Engineer: The target is Antirepressor protein C-terminal domain-containing protein.

Target sequence: MMYPKLSGAEIDVLYKLYGYATKVLDLDFDDVPSKSGRDALIQKGYARRITGYHDNSKAWLLITPLGIDAYRHGIKTEWH

Starting minibinder: MKKTPEQIIEEAADAIAQAVKNGEKTDEPIEYILDKIAELSAEGNDAETLLLGAFTFIHLHATEKGVSPEDARKARLKLKKAFKKRRQ

The predicted pose of the binder on its target:
């Protein structure tokens, strides 16, 4: 699997997202250190936006399995 | 075609979300997904990576079924606790 080099903004968002996942916390879609970093992760398939079925005013940001793999690869390689 | 570890966990997570939607106990589908994580881990997959993927799929499936965010979180917390208990 190929892991494209991530920007500092993407790495910052991915760190927060991974941490929330491990603690079983729900990350608000907009509570991110960088909205551009968030959107880039979504475009790469590392994160996903989801809204509540009967409450469109709330959205969450979830890490995907690809994002988990990218995070763990980044940690092992120190993001090189 | 053989299912990937991700597909196996995604399908198993759906059963948990369905039980929550139906107001049923989640004990059985939680034990099932833990069995799958253990099997996949023995094949070389990282068990914690699989668990985190399961959390995402439970949240996704529960949302698609109209389950509240709070109930989806409770199910993931129960899964996390059961996972930790097995590793003791």
């Amino acid at each position: 699997m190929m892991y494209p080099k991530l920007s500092g903004a993407e790495i910052d968002v991915l760190y927060k997202l991974y941490g929330y996942a491990t603690k079983v916390l729900d990350l608000d879609f907009d509570d991110v250190p960088s909205k551009s970093g968030r959107d880039a992760l979504i475009q790469k398939g590392y994160a996903r936006r989801i809204t509540g079925y009967h409450d469109n005013s709330k959205a969450w940001l979830l890490i995907t399995p690809l994002g988990i793999d990218a995070y763990r690869h980044g940690i092992k390689t120190e993001w090189h | 075609m053989k299912k990937t570890p991700e597909q196996i966990i995604e399908e198993a997570a759906d059963a948990i979300a369905q039980a929550v939607k139906n107001g049923e106990k989640t004990d059985e589908p939680i034990e099932y997904i833990l069995d799958k994580i253990a099997e996949l881990s023995a094949e070389g997959n990282d068990a914690e990576t699989l668990l985190l993927g399961a959390f995402t799929f439970i949240h996704l499936h529960a949302t698609e079924k109209g389950v509240s965010p709070e109930d989806a979180r409770k199910a993931r917390l129960k899964l996390k606790k059961a996972f930790k208990k097995r590793r003791q």

Analyst: All structures here are predicted, and the binding outcomes are computed from them rather than measured.

Engineer: The first trial is R73I, in the binder's helix 4. What happens?

Analyst: The design is predicted to bind far worse. R73 hydrogen-bonds to the backbone of target V24, which an isoleucine side chain cannot do. However, the variant has no reliable placement on the target, so it is unclear whether that bond explains the drop. The starting design stays.

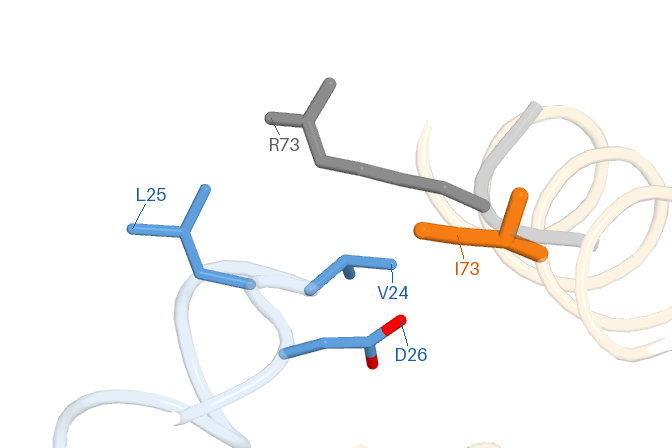
R73I, with the old side chain in gray, the new one in orange, and target V24, L25 and D26 in blue. Each close-up shows one of several predicted models, with close polar atoms joined by dashes; the text goes by what most predictions agree on, which may be fewer bonds.

Engineer: What about F55L, in helix 3?

Analyst: The predicted effect is negative. The phenylalanine ring rests against target V24, whereas leucine only grazes V24 and A21. Both side chains are hydrophobic, so the likely problem is that the smaller leucine fills this space less well. F55 is kept.

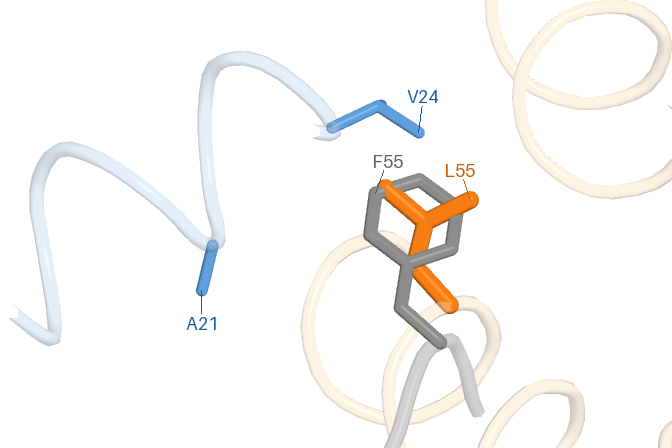
F55L beside target A21 and V24.

Engineer: And R73N together with L77A, both in helix 4?

Analyst: That pair is predicted to bind much worse and is discarded. Originally, R73 bonds to the backbone of target V24 while L77 packs against the same residue. Shortening both may loosen helix 4 there, but the modelled complex is too uncertain to show new contacts, and neither substitution can be blamed alone.

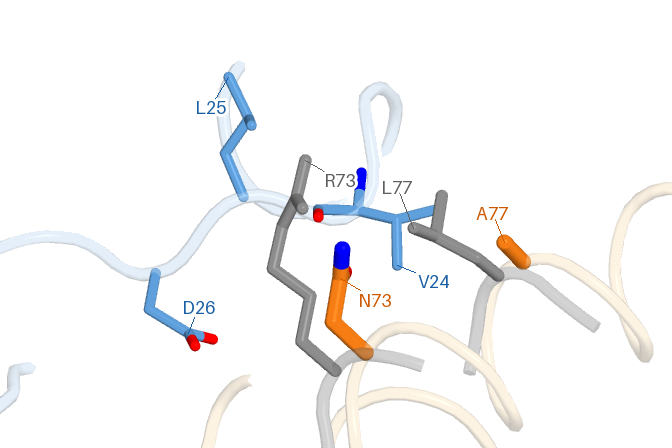
R73N and L77A near target V24, L25 and D26.

Engineer: How does T49D in helix 3 fare with K80Y in helix 4?

Analyst: The predicted effect is strongly negative, so neither is kept. T49 touches target I68 and hydrogen-bonds to R72, while K80 bonds to the backbone of target T22 and lies against V24. Aspartate might seem a natural partner for R72, but no dependable arrangement emerges to support that, and the two effects cannot be separated.

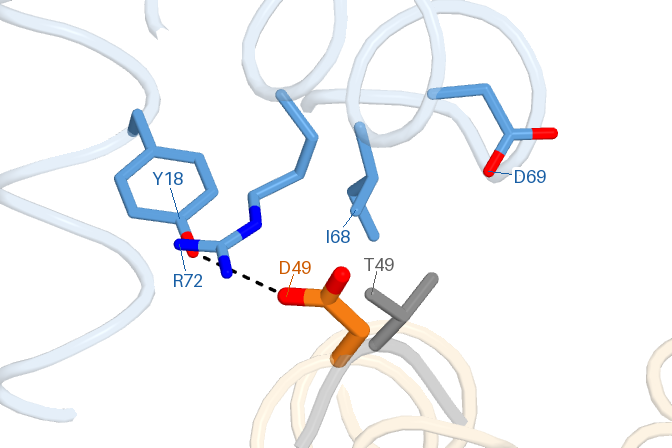
T49D with target Y18, I68, D69 and R72.

Engineer: What does L52H do in helix 3?

Analyst: It is predicted to bind far worse. L52 nestles among target Y18, A21, T22 and I68, which offer a largely nonpolar surface. With histidine, the binder's position becomes uncertain. A polar ring is probably costly to bury there without suitable hydrogen-bond partners, and leucine stays.

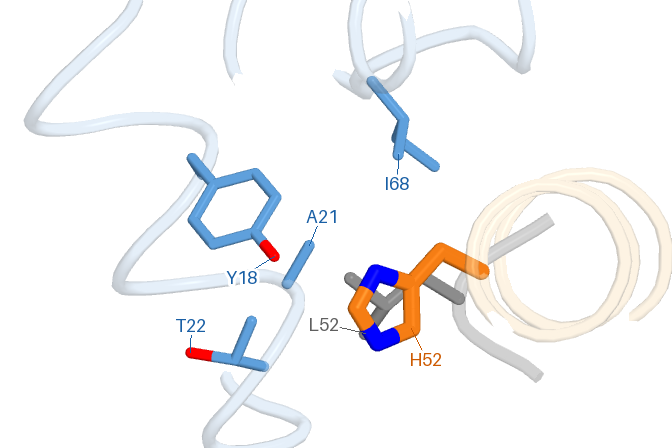
L52H among target Y18, A21, T22 and I68.

Engineer: And L52I at the same position?

Analyst: Predicted binding is about the same. Isoleucine retains the contacts with target Y18, T22 and I68, though it loses A21. This suggests that the patch accepts a different shape if the side chain remains hydrophobic and similar in size. With no gain, L52 remains.

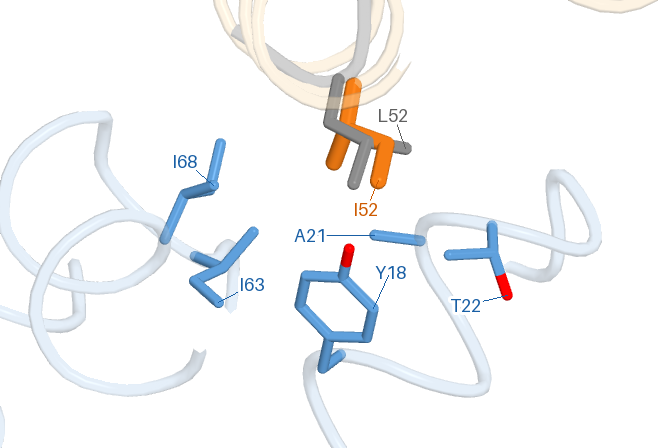
L52I surrounded by target Y18, A21, T22, I63 and I68.

Engineer: What happens with E6A in helix 1 plus L52G in helix 3?

Analyst: There is a large negative effect on predicted binding. Alanine loses E6's contact with target P65, and glycine gives up all of leucine's packing. A new hydrogen bond from binder H59 to target D26 does not compensate. Emptying the hydrophobic patch is a plausible cause, and glycine can also destabilize a helix, but E6A may contribute. Both are dropped.

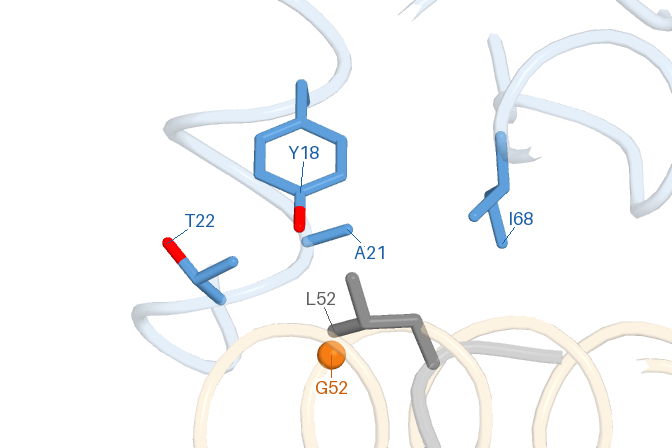
L52G facing target Y18, A21, T22 and I68.

Engineer: What about G53W, also in helix 3?

Analyst: This design is predicted to bind better. Glycine only brushes target I68, whereas tryptophan packs against P65. Its broad ring probably covers surface that glycine leaves unused, and aromatic rings pair well with proline. Although binder T49 loses its packing against target I68, this becomes the best design so far, and W53 is carried forward.

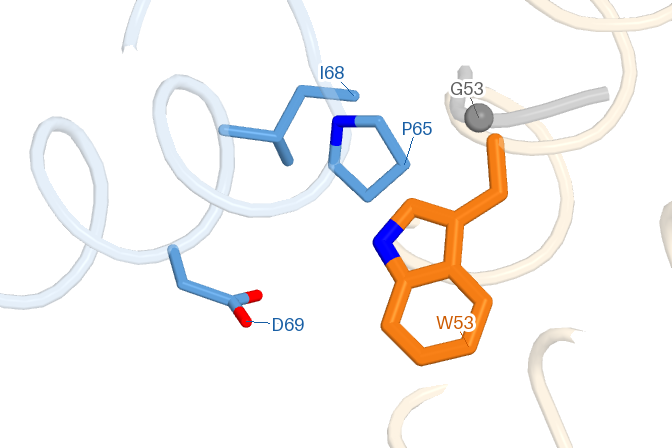
G53W alongside target P65, I68 and D69.

Engineer: On that background, what does L77Q do in helix 4?

Analyst: The predicted effect is neutral. Glutamine lies against target V24 as leucine does, perhaps using its methylene groups. Elsewhere, binder T63 gains contact with target G52, and binder R73 forms a salt bridge with target D26. These bring no net advantage, so L77 stays.

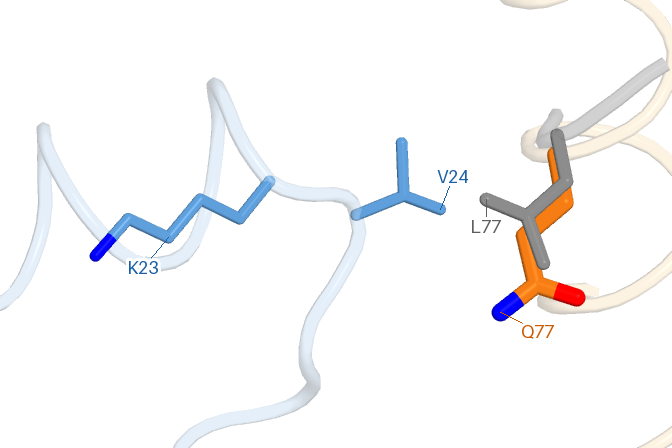
L77Q next to target K23 and V24.

Engineer: How about E6D in helix 1 with L60G in helix 3?

Analyst: Together they are predicted to bind worse. The shorter aspartate no longer holds contact with target P65. L60 packs against target R48 and L62, while glycine scarcely reaches them or I50. The lost packing may outweigh a new salt bridge between binder E64 and target R48, though each substitution's share is unknown. Neither is retained.

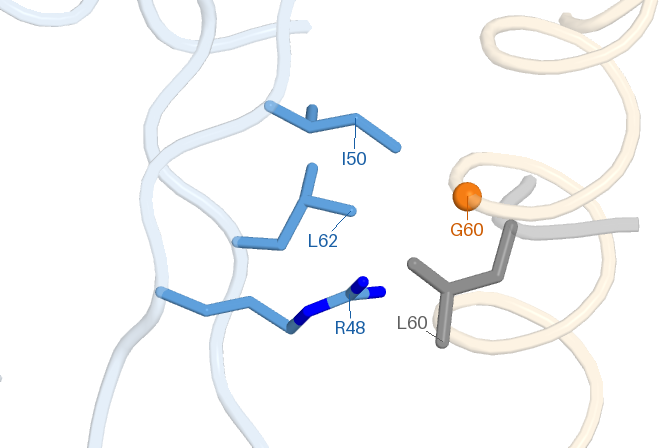
L60G opposite target R48, I50 and L62.

Engineer: What comes of T49W in helix 3?

Analyst: Its predicted effect is negative. In the best design so far, T49 hydrogen-bonds to target R72. Tryptophan exchanges that bond for packing against target I68, D69 and R72. A small polar group may suit this partly charged spot better than a bulky ring, even one that touches more of the target. T49 stays.

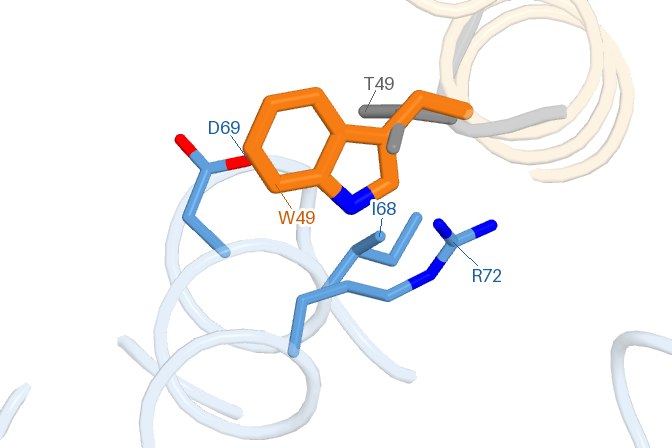
T49W with target I68, D69 and R72.

Engineer: And R73V in helix 4?

Analyst: Predicted binding is essentially unchanged. Valine loses the hydrogen bond to the backbone of target V24 and only skims V24 and D26, so that bond appears dispensable here. The contacts do not explain the contrast with R73I. W53 is now present and might make the interface more tolerant, but that is not isolated. R73 is kept.

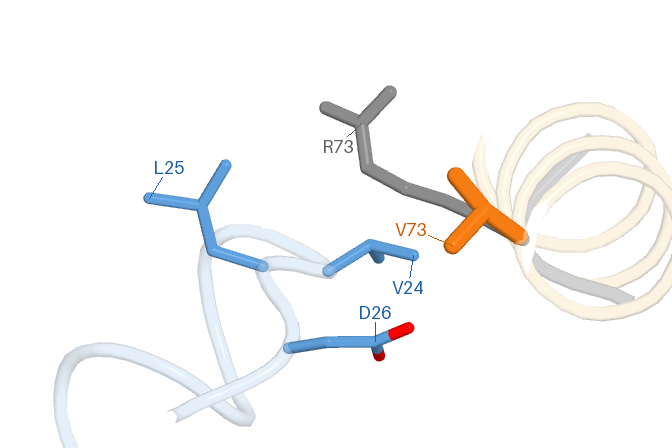
R73V near target V24, L25 and D26.

Engineer: What does G66K do, in the loop after helix 3?

Analyst: It makes little difference to predicted binding. Lysine rests against target Y53, which glycine hardly reaches. Contact from a flexible side chain on a loop may be worth too little to matter, and the substitution is not adopted.

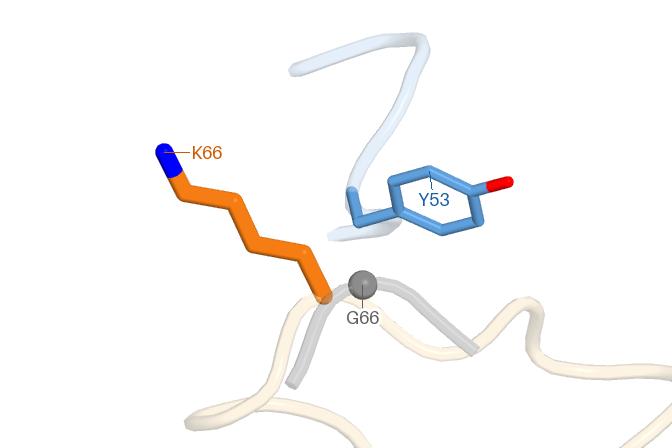
G66K beside target Y53.

Engineer: How does H59R fare in helix 3?

Analyst: The predicted effect is positive. Histidine packs against target L62 alone. Arginine retains that contact, extends to target I50 and D26, and forms a salt bridge with D26. It seems suited to this mixed surface, with a long stem for the hydrophobic residues and a positive tip for the acid. R59 joins W53 in the best design so far.

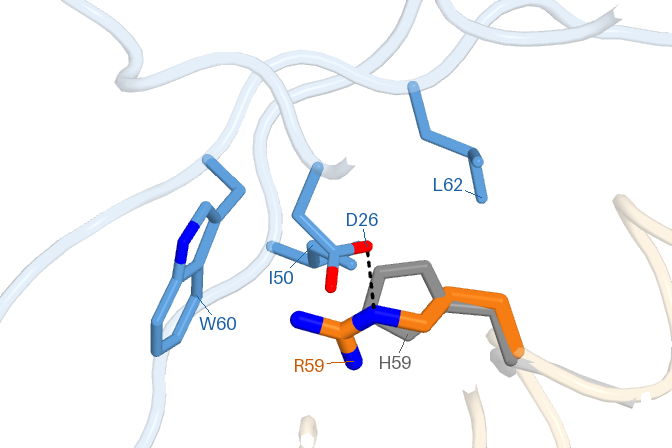
H59R among target D26, I50, W60 and L62.

Engineer: What about K80L in helix 4?

Analyst: It is predicted to bind about as well. Lysine's hydrogen bond to the backbone of target T22 disappears, and leucine makes only glancing contact with V24. That bond apparently adds little, perhaps because water can substitute for it. K80 remains.

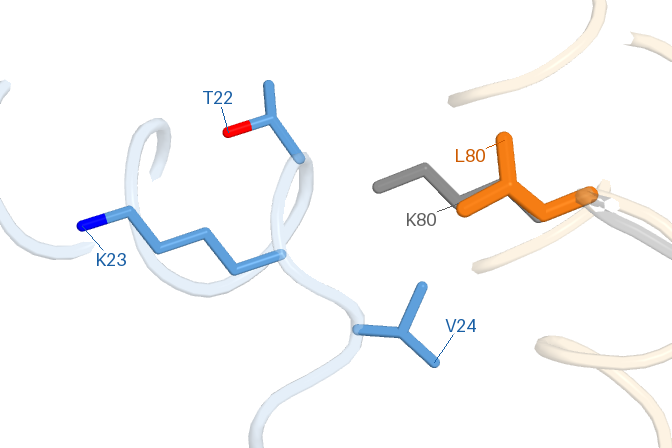
K80L near target T22, K23 and V24.

Engineer: And R59P in helix 3?

Analyst: That design is predicted to bind far worse. Proline still touches target L62 but loses I50 and the salt bridge with D26. The changes also spread: binder E6 leaves target P65, and binder T56 loses target L62 and its bond to the I63 backbone, packing against I63 instead. Proline lacks the backbone NH that a helix uses, so distortion probably adds to the loss of arginine. R59 stays.

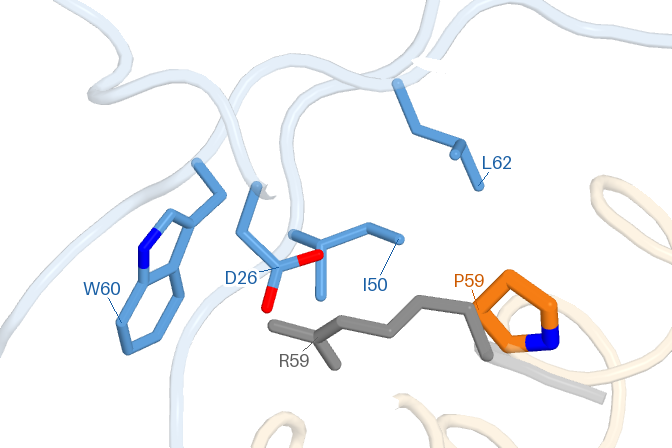
R59P with target D26, I50, W60 and L62.

Engineer: What happens with T56Y and T63N, both in helix 3?

Analyst: The pair is predicted to bind better. T56 touches target L62 and bonds to the I63 backbone. Tyrosine gives up that bond but lies along target L62, I63, T64 and P65 and hydrogen-bonds to R48. T63 only grazes target I50 and T51, whereas asparagine packs against I50 and bonds to the T51 backbone. Binder R59 also gains contact with target W60. Greater reach with a polar tip plausibly helps at either position, so neither gets sole credit. Both are carried forward.

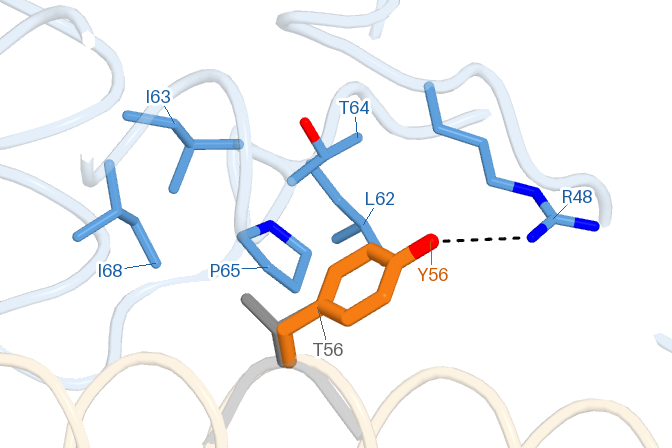
T56Y alongside target R48, L62, I63, T64, P65 and I68.

Engineer: How about D46Y, in the loop before helix 3, with E64V in that helix?

Analyst: The predicted effect is neutral overall. Tyrosine loses D46's salt bridge with target R72 and finds no lasting contact. E64 brushes target R48 and Y53, while valine brushes only Y53. Binder R59 also loses target W60. These interactions seem expendable, although opposing effects could cancel. Neither substitution is kept.

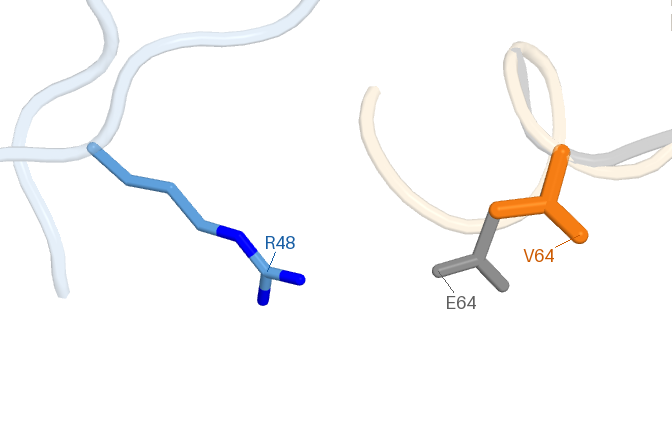
E64V near target R48.

Engineer: And N45H, in the loop before helix 3?

Analyst: Predicted binding stays about level. Neither asparagine nor histidine makes sustained contact with the target, which probably explains the indifference. Binder T49 gains packing against target R72 without a clear benefit, so N45 stays.

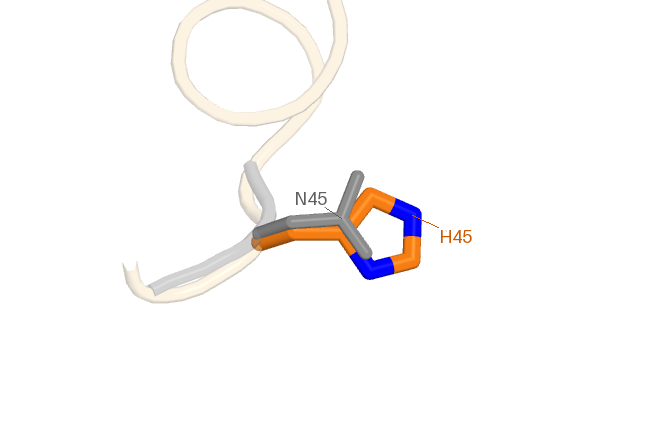
N45H, with no target residue close enough to be drawn.

Engineer: Which design is best overall?

Analyst: The one carrying G53W, T56Y, H59R and T63N. It is predicted to bind far better than the start, and its interface is modelled with confidence.

Final sequence: MKKTPEQIIEEAADAIAQAVKNGEKTDEPIEYILDKIAELSAEGNDAETLLLWAFYFIRLHANEKGVSPEDARKARLKLKKAFKKRRQ

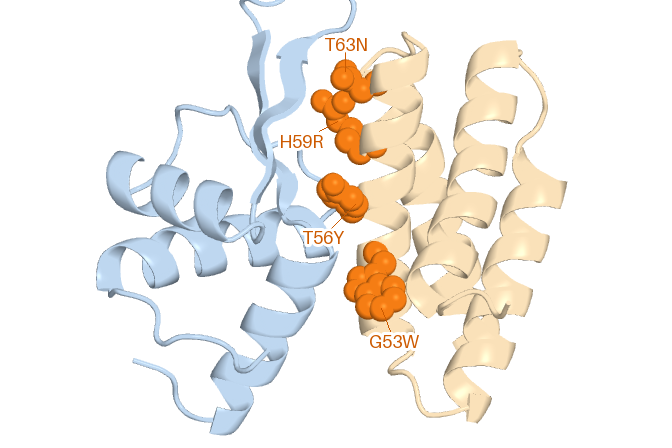
The final complex, with the target pale blue, the binder pale orange, and the side chains changed by G53W, T56Y, H59R and T63N as orange spheres.

Engineer: So what does this target want from a binder?

Analyst: The predictions favor an interface carried by helix 3. Binder position 52 suits leucine or isoleucine against target Y18, T22 and I68, and position 55 prefers phenylalanine to leucine against target V24. Position 53 benefits from tryptophan, which in the final model covers target P65, I68 and D69 and hydrogen-bonds to D69. At 59, arginine combines hydrophobic packing with a salt bridge to target D26. Binder Y56 and N63 are favored as a pair, supplying packing and hydrogen bonds to target R48 and the T51 backbone. Small, polar T49 is worth retaining, as is probably L60.

Helix 4 and the loops appear more tolerant, with Q77, L80, K66 and H45 each neutral in the binder. Position 73 needs caution, since valine is tolerated with W53 present but isoleucine is strongly disfavored in the starting design. The predictions argue against histidine at 52, tryptophan at 49 and proline at 59. Glycine at 52 or 60 also looks best avoided, although that evidence comes only from paired substitutions.